# Shaping a minibinder against a bacterial helicase

The target is a helicase from Pseudomonadota, or possibly a single domain of it. The site considered here is mostly helical, with a short stretch of strand and neighbouring loops, and it mixes hydrophobic and charged side chains.

Target sequence: MKFKLLLWILAKLLQRAIHKDAQCARYVKNRTLEFQIQTSDGAGRHFHIGNGKVRSAAGLTTSPQFTLIFKDAAKGFAVLSAKESKDAFLNALRSEELVICGDFVEVLWFQGLTDFLQPQK

Starting minibinder, 85 residues: SKDAERALKAIEEVQYYDEFLLYFLWELVKKKFPPKVAEKAREIFEKMKKLVKEFKKDEENAEEKKEEYKSEFEKLKEELKKVLQ

Predicted starting complex, target first:
């Protein structure tokens, strides 16, 4: 329950950042990206970023550019809400609590996008 | 393979000052490549990690030695690309 709500909120926060932060808007300008975030049991959401808009829907999609697979919802929540996002991503990847499938170059771009959600950045 | 192609693209993005991207790439190589390939890459990654750490610690001389760090790091990136092909 918390994980699905977090992912829904994540999409809303990203859209808000794009609307309110000109640097965020420039960061996403002319980008098109489809990706998904899930737990290992398959629960998750897919996301589409394009034309300055963030959309999401429950469930998984067939051709995402990348998938973030967290061991469980608690780990996904901890990593995605972490104060030190880069450290949280690395530690989860090291411990195999996060598995990245697909285009990990685009995952780096996404991690950079989440930096705009930090209030002191 | 697709993982090899992605790794080669990611290597181009890694800079002598970028600790996060270097460590991120190493974690993916360990998980996505055969153990023999990952083992060959390990020594190169350790040298690259040392250069990044030395650059970050050497604040007084960082600008003066910037091209030296960059040059040595780029040599290691070429070695790494050969191993990961």
């Amino acid at each position: 329950m918390k994980f699905k709500l977090l992912l829904w909120i994540l999409a809303k926060l990203l859209q808000r950042a794009i609307h309110k932060d000109a640097q965020c808007a420039r960061y996403v300008k002319n980008r098109t990206l489809e990706f998904q975030i899930q737990t290992s049991d398959g629960a998750g959401r897919h996301f589409h970023i394009g034309n300055g808009k963030v959309r999401s829907a429950a469930g998984l999609t067939t051709s995402p550019q990348f998938t973030l697979i967290f061991k469980d919802a608690a780990k996904g929540f901890a990593v995605l809400s972490a104060k030190e996002s880069k450290d949280a991503f690395l530690n989860a990847l090291r411990s195999e609590e996060l598995v990245i499938c697909g285009d990990f170059v685009e995952v780096l771009w996404f991690q950079g996008l989440t930096d705009f959600l930090q209030p002191q950045k | 393979s697709k993982d090899a192609e992605r790794a080669l693209k990611a290597i181009e993005e890694v800079q002598y000052y970028d600790e996060f991207l270097l460590y991120f790439l190493w974690e993916l190589v360990k998980k996505k490549f055969p153990p023999k390939v990952a083992e060959k890459a390990r020594e190169i990654f350790e040298k690259m990690k040392k250069l990044v750490k030395e650059f970050k610690k050497d604040e007084e001389n960082a600008e003066e030695k910037k091209e030296e760090y960059k040059s040595e790091f780029e040599k290691l990136k070429e070695e790494l690309k050969k191993v990961l092909q």

All structures and outcomes here are computer predictions, not laboratory measurements. Each step makes one or more swaps in the best design so far, called the reference, and is compared with it. Swaps are always in the binder, which meets the target through helices 1 and 2.

## Along the face of helix 2

Step 1 is Lys32Phe. The lysine hydrogen-bonds to the backbone of target Ile100. In this binder, the swap is predicted to impair binding. The variant has no reliable pose, but phenylalanine's side chain cannot donate that hydrogen bond, which may explain the loss.

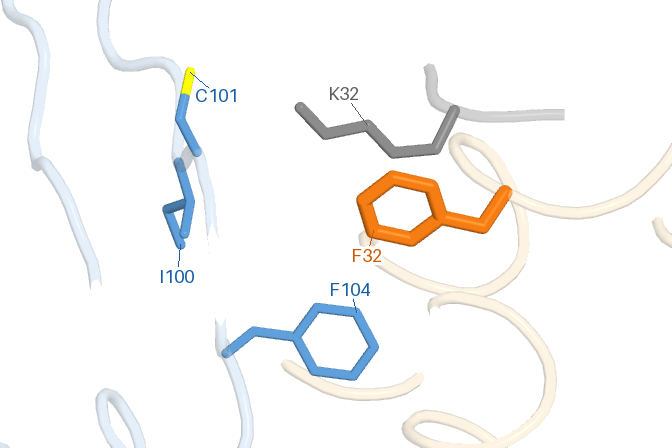
Lys32Phe near target Ile100, Cys101 and Phe104, with the old side chain gray, the new one orange and target residues blue. Dashes in these pictures mark polar contacts in a single prediction; the text follows the consensus of the predictions, so the two can differ.

Step 2 combines Arg6Lys and Phe24Ser. Arg6, on helix 1, hydrogen-bonds to the backbone of target Gly102 and also touches Asp103 and Phe104, while Phe24 sits among target Leu90, Leu93, Ile100 and Leu108. The computed call is weaker binding than the reference. The new contacts are uncertain. Losing a ring from such hydrophobic surroundings is a plausible cause, but the two swaps cannot be separated.

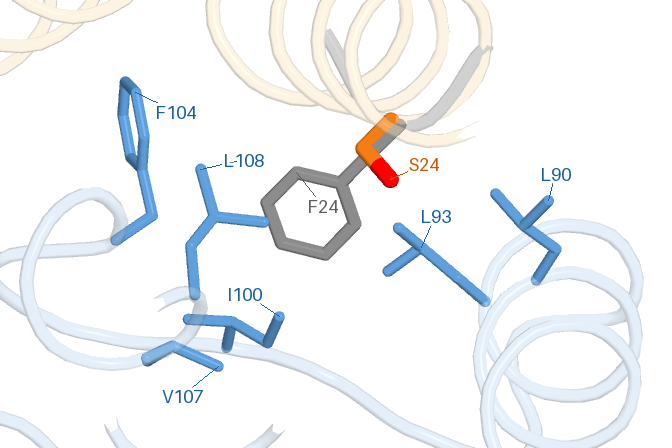
Phe24Ser, overlaid on the reference pose, among target Leu90, Leu93, Ile100 and Leu108.

For step 3, consider Phe20Ser. The original ring rests against target Lys86, Leu90, Leu108 and Gln111. The swap hurts predicted binding. No dependable pose emerges, and serine is probably too small and polar to cover this patch.

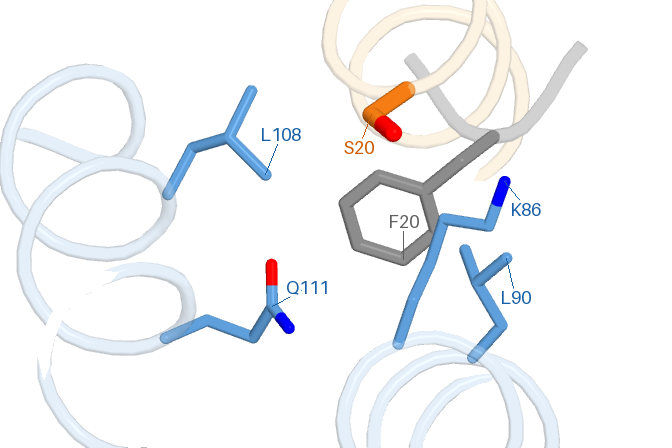
Phe20Ser beside target Lys86, Leu90, Leu108 and Gln111.

Step 4, Phe24Ile, replaces the ring lying against target Leu90, Leu93, Ile100 and Leu108. It is worth a look because it impairs modelled binding while keeping the position hydrophobic. The pose is unresolved, so we can only infer that shape matters as well as greasiness.

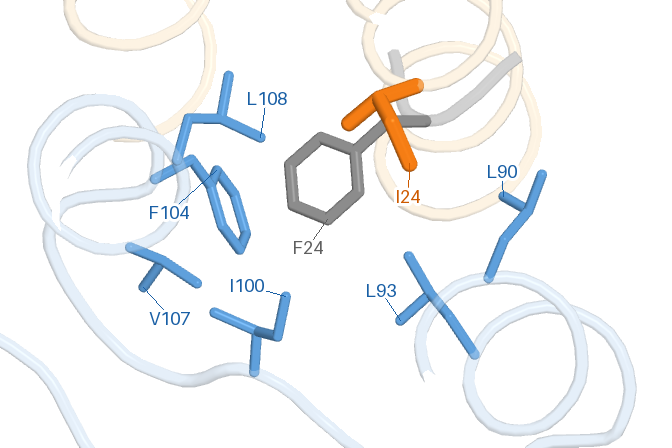
Phe24Ile among target Leu90, Leu93, Ile100 and Leu108.

Step 5 is Glu27Trp. The glutamate touches target Leu93 and forms a salt bridge with target Arg94. Once introduced, tryptophan is expected to weaken binding. Its placement is uncertain, though trading a charge pair for bulk is a likely cost. The starting design remains the reference.

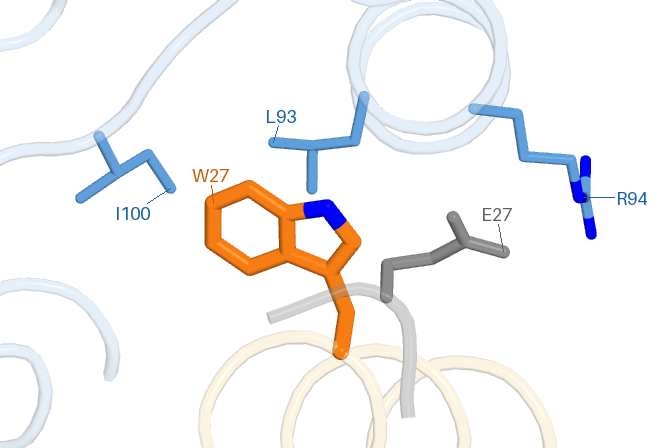
Glu27Trp near target Leu93, Arg94 and Ile100.

Step 6, Phe20Trp, returns to the ring that meets target Lys86, Leu90, Leu108 and Gln111. Predicted binding is greatly improved, and this variant becomes the reference. Trp20 keeps the contacts with target Lys86, Leu90 and Gln111, gives up Leu108 and adds a hydrogen bond to the Lys86 backbone. Binder Phe24 also gains target Phe89. The indole probably suits this patch because it offers both a broad nonpolar face and an NH donor, which phenylalanine lacks.

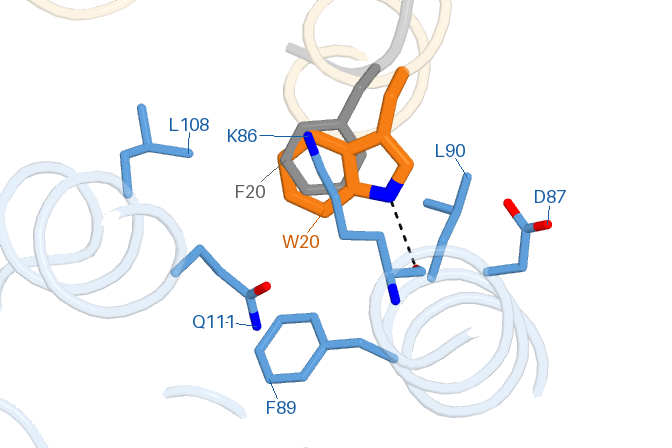
Phe20Trp beside target Lys86, Phe89, Leu90 and Gln111.

## Helix 1 and the target loop

Step 7 brings us to Arg6Asp. In the current reference, Arg6 hydrogen-bonds to the backbone of target Gly102, forms a salt bridge with Asp103 and touches Phe104 and Val105. The swap badly hurts predicted binding. Asp6 retains only target Phe104, although binder Lys9 now pairs with target Asp103. The lost hydrogen bond and a negative charge near an acidic loop residue may both contribute.

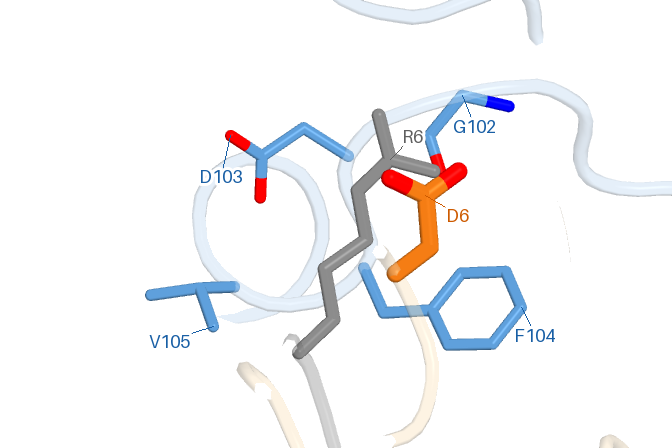
Arg6Asp near target Gly102, Asp103, Phe104 and Val105.

Step 8, Ala7Leu, enlarges a residue that only grazes target Phe104. It deserves attention because computed binding falls. Leu7 does settle against target Phe104, and binder Trp20 gains target Phe89, so the contacts do not explain the result. Ala7 stays.

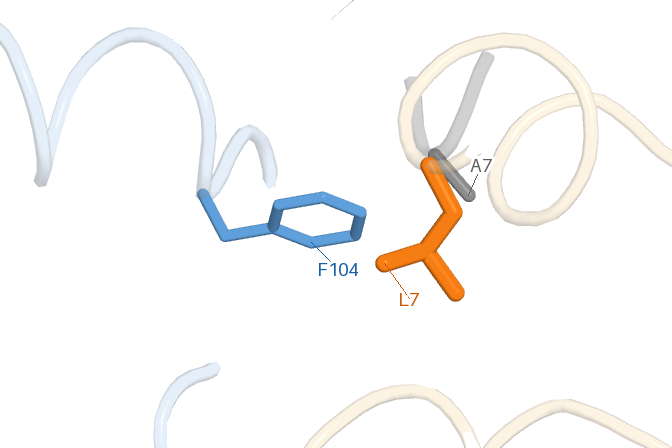
Ala7Leu beside target Phe104.

## The hydrophobic middle of the site

Step 9 is Phe24Trp, where the phenylalanine now contacts target Phe89, Leu93, Ile100 and Leu108. Placed in this binder, tryptophan is predicted to impair binding severely. There is no trustworthy pose to inspect, but the larger ring may fit this hollow poorly.

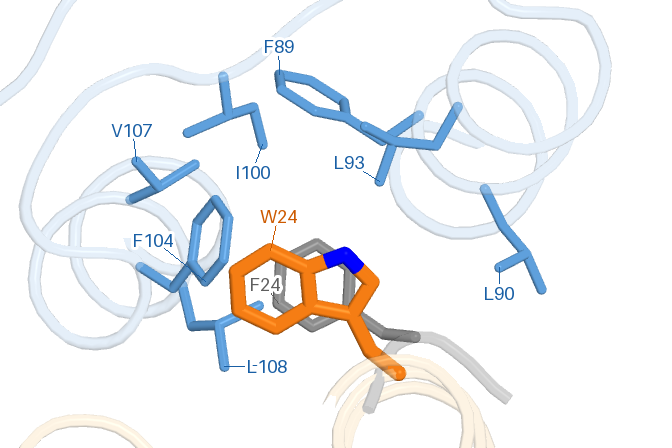
Phe24Trp among target Phe89, Leu93, Ile100 and Leu108.

Step 10, Trp20Asp, removes the indole that hydrogen-bonds to the backbone of target Lys86 and covers Leu90 and Gln111. The computed call is much weaker binding than the reference. The variant cannot be placed with confidence. Aspartate offers neither a broad nonpolar surface nor a side-chain donor, which probably accounts for the drop.

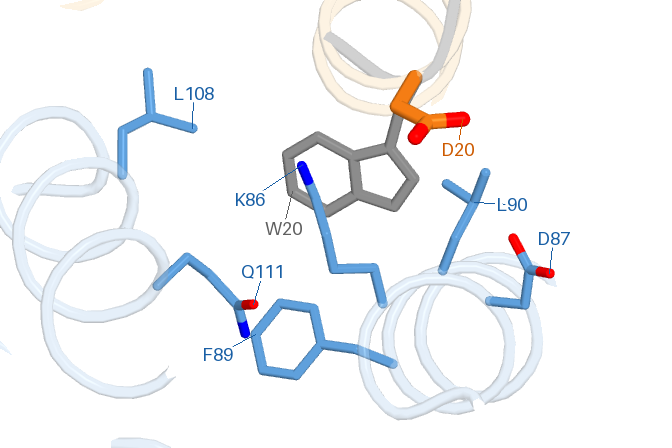
Trp20Asp, overlaid on the reference pose, beside target Lys86, Asp87, Leu90 and Gln111.

For step 11, take Leu21Ala, which shortens a side chain resting on target Leu108. It helps predicted binding and joins Trp20 in the reference. Ala21 scarcely reaches target Leu108, but binder Glu13, Trp20 and Phe24 gain target Val105, Phe89 and Leu90, respectively. Binder Arg6 loses its contacts with target Asp103 and Val105, including the salt bridge. A smaller residue may let the neighbouring aromatic rings seat more closely.

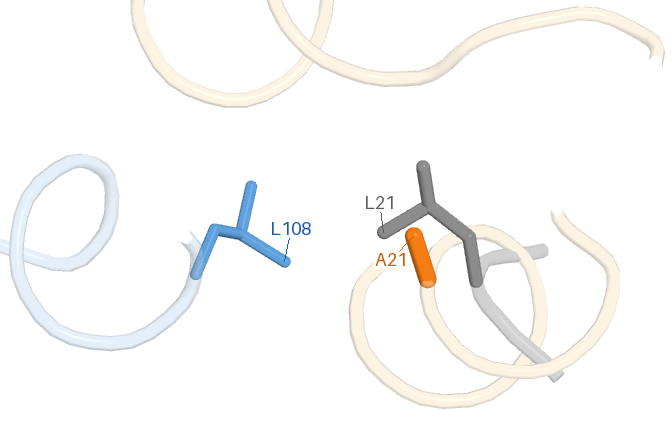
Leu21Ala beside target Leu108.

## The rim and its neighbours

Step 12 pairs Arg6Asn with Tyr23Asn. Arg6 now touches target Gly102 and Phe104, and Tyr23 lies against target Leu90. The pair is worth a look because it improves modelled binding, and both swaps are carried forward. Asn6 keeps the arginine's contacts and hydrogen-bonds to the backbone of target Gly102, while Asn23 only brushes target Leu90.

Elsewhere, binder Phe24 gains target Phe104, binder Lys31 shifts from target Leu93 to Glu96, and binder Lys32 regains its bond to the backbone of target Ile100. The backbone hydrogen bonds may underlie the gain, but neither swap can be credited alone.

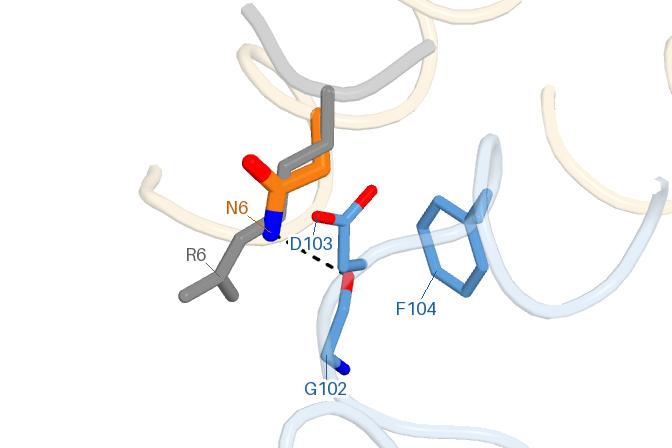
Arg6Asn near target Gly102, Asp103 and Phe104.

Step 13 is Lys31His. The lysine hydrogen-bonds to the backbone of target Arg94 and forms a salt bridge with target Glu96. When introduced, the swap has essentially no effect on predicted binding, so Lys31 stays. His31 hydrogen-bonds to target Glu96 and to the backbone of target Leu93, apparently exchanging one set of polar contacts for a comparable one.

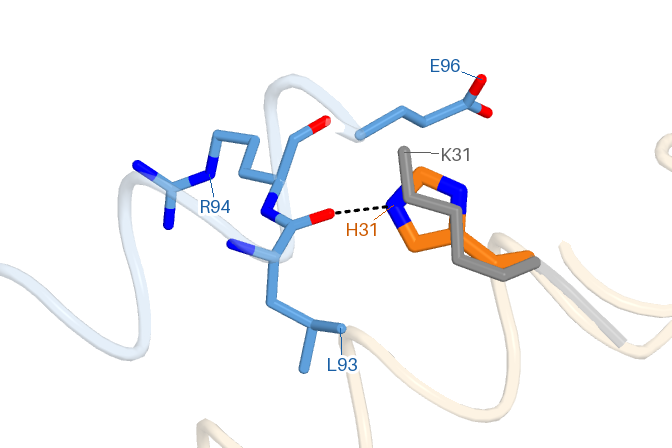
Lys31His near target Leu93, Arg94 and Glu96.

Step 14 combines Ala7Leu and Trp20Ser. Ala7 touches target Phe104, while Trp20 hydrogen-bonds to the backbone of target Lys86 and also meets Phe89, Leu90 and Gln111. Computed binding is greatly weakened relative to the reference. Leu7 still touches target Phe104, but Ser20 keeps only a contact with target Lys86, and binder Phe24 loses target Phe89 and Phe104. Losing the indole is a likely cause, although Ala7Leu was unfavorable alone and may share the blame.

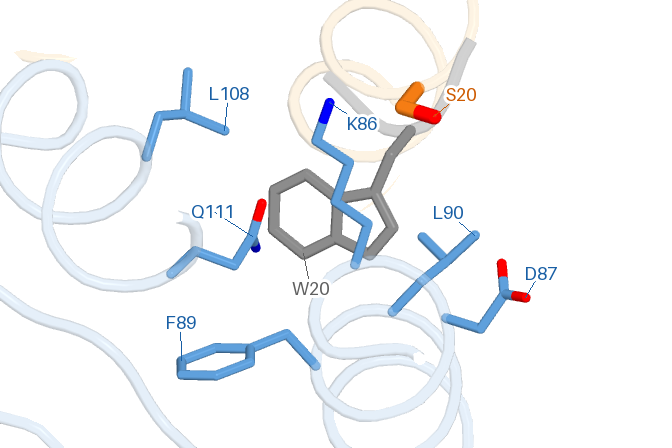
Trp20Ser beside target Lys86, Phe89, Leu90 and Gln111.

In step 15, let's look at Leu28Val with Lys31Val. Leu28 rests on target Phe104, and Lys31 makes its polar contacts with target Arg94 and Glu96. Together the swaps leave predicted binding about the same, and neither is kept. Val28 still meets target Phe104, Val31 hardly reaches target Glu96, and binder Asn6 and Ala10 gain target Asp103 and Val105, respectively. The salt bridge at position 31 seems dispensable, unless these other changes offset its loss.

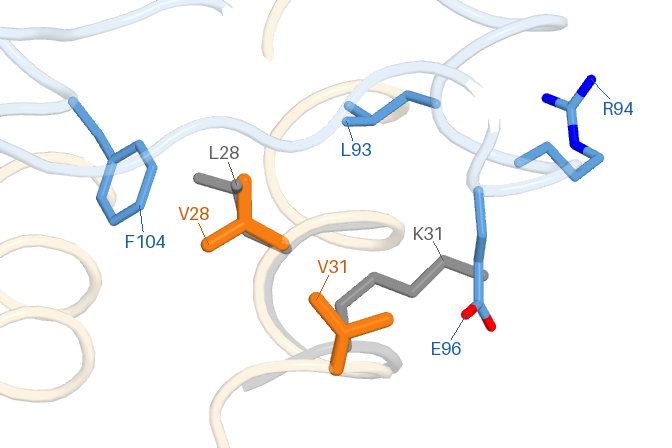
Leu28Val and Lys31Val near target Leu93, Arg94, Glu96 and Phe104.

## Around the target helix bearing Phe104

Step 16 applies Phe24Trp to the present reference, where Phe24 is surrounded by target Phe89, Leu90, Leu93, Ile100, Phe104, Val107 and Leu108. It is instructive because modelled binding drops sharply. Trp24 retains all these neighbours except Leu90, while binder Asp3 loses target Phe104 and binder Asn6 no longer nestles against target Gly102. The extra bulk may shift the binder enough to loosen helix 1.

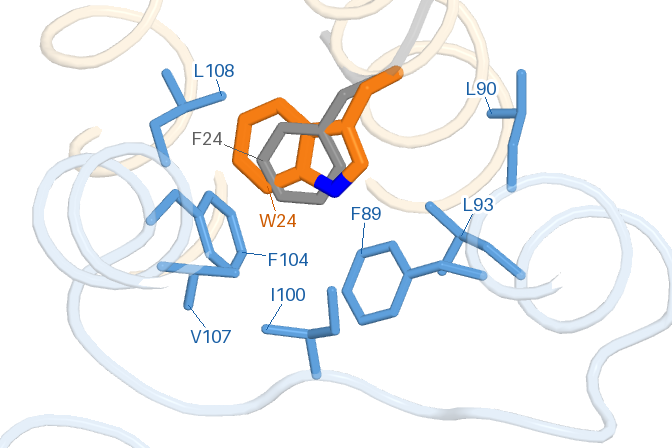
Phe24Trp among target Phe89, Leu93, Ile100, Phe104 and Val107.

Step 17 is Glu13Tyr, at a helix 1 position touching target Val105. In this binder, it makes no appreciable difference to predicted binding, and Glu13 stays. Tyr13 also touches target Val105, while binder Asn6 loses its packing against target Gly102. This contact seems tolerant of quite different side chains.

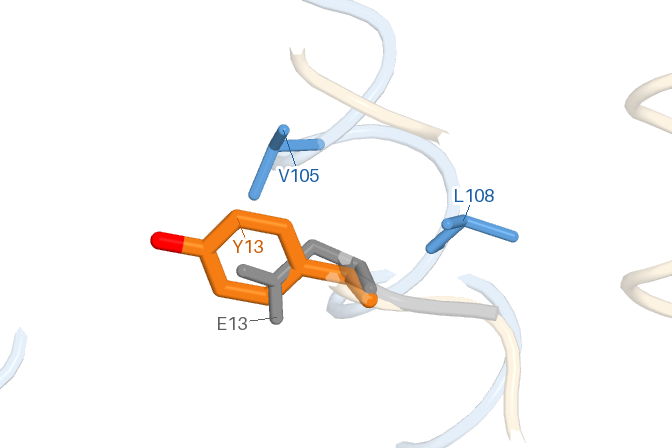
Glu13Tyr near target Val105 and Leu108.

Step 18, Phe24Ile, replaces the ring that spans the hollow from target Phe89 and Leu93 to Val107 and Leu108. The computed call is much weaker binding than the reference. Ile24 keeps target Phe89, Leu90, Leu93 and Phe104 but misses Ile100, Val107 and Leu108. Binder Asp3 and Asn6 also lose their packing against the target. The shorter, branched side chain probably underfills the hollow.

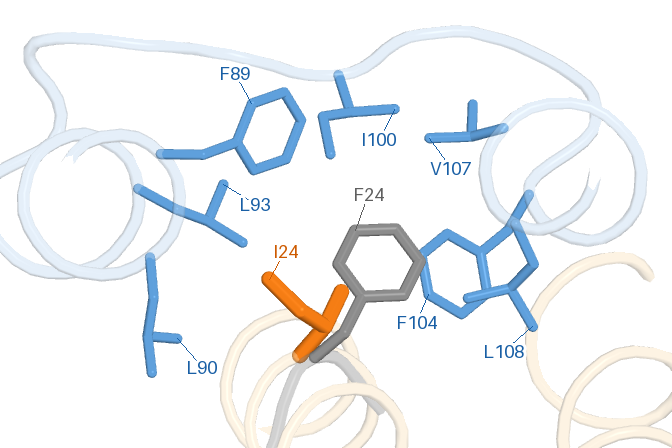
Phe24Ile among target Phe89, Leu93, Ile100, Val107 and Leu108.

## What the target asks of a binder

The best design overall comes from step 12. It carries Arg6Asn, Phe20Trp, Leu21Ala and Tyr23Asn, and is predicted to bind far better than the start, with a confidently modelled interface.

Final sequence: SKDAENALKAIEEVQYYDEWALNFLWELVKKKFPPKVAEKAREIFEKMKKLVKEFKKDEENAEEKKEEYKSEFEKLKEELKKVLQ

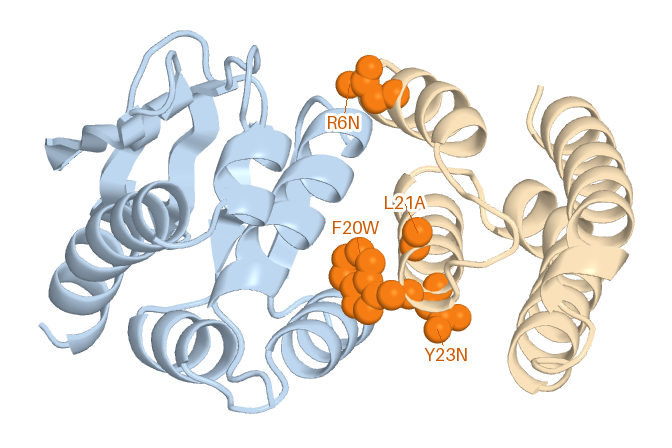
The whole final complex, with the target pale blue, the binder pale orange and the side chains that differ from the start as orange spheres.

The predictions favor an interface carried by aromatic residues at binder positions 20 and 24. Position 20 does best with tryptophan, which covers the patch around target Leu90 and hydrogen-bonds to the backbone of target Lys86. Position 24 does best with phenylalanine, whose size and flat shape appear to match the hydrophobic hollow. Beside them, alanine is preferred to leucine at position 21.

Around this core, the predictions favor polar side chains that meet the target's backbone and charges: Lys32 for target Ile100, Glu27 for target Arg94, and a hydrogen-bond donor at position 6 for target Gly102. Asparagine serves there, although it is tested only together with Asn23. Binder positions 13, 28 and 31 appear more forgiving.

The changes to avoid, according to these predictions, are small polar residues at position 20, isoleucine or tryptophan at 24, aspartate at 6, leucine at 7, and aromatic rings in place of the charged side chains at 27 and 32.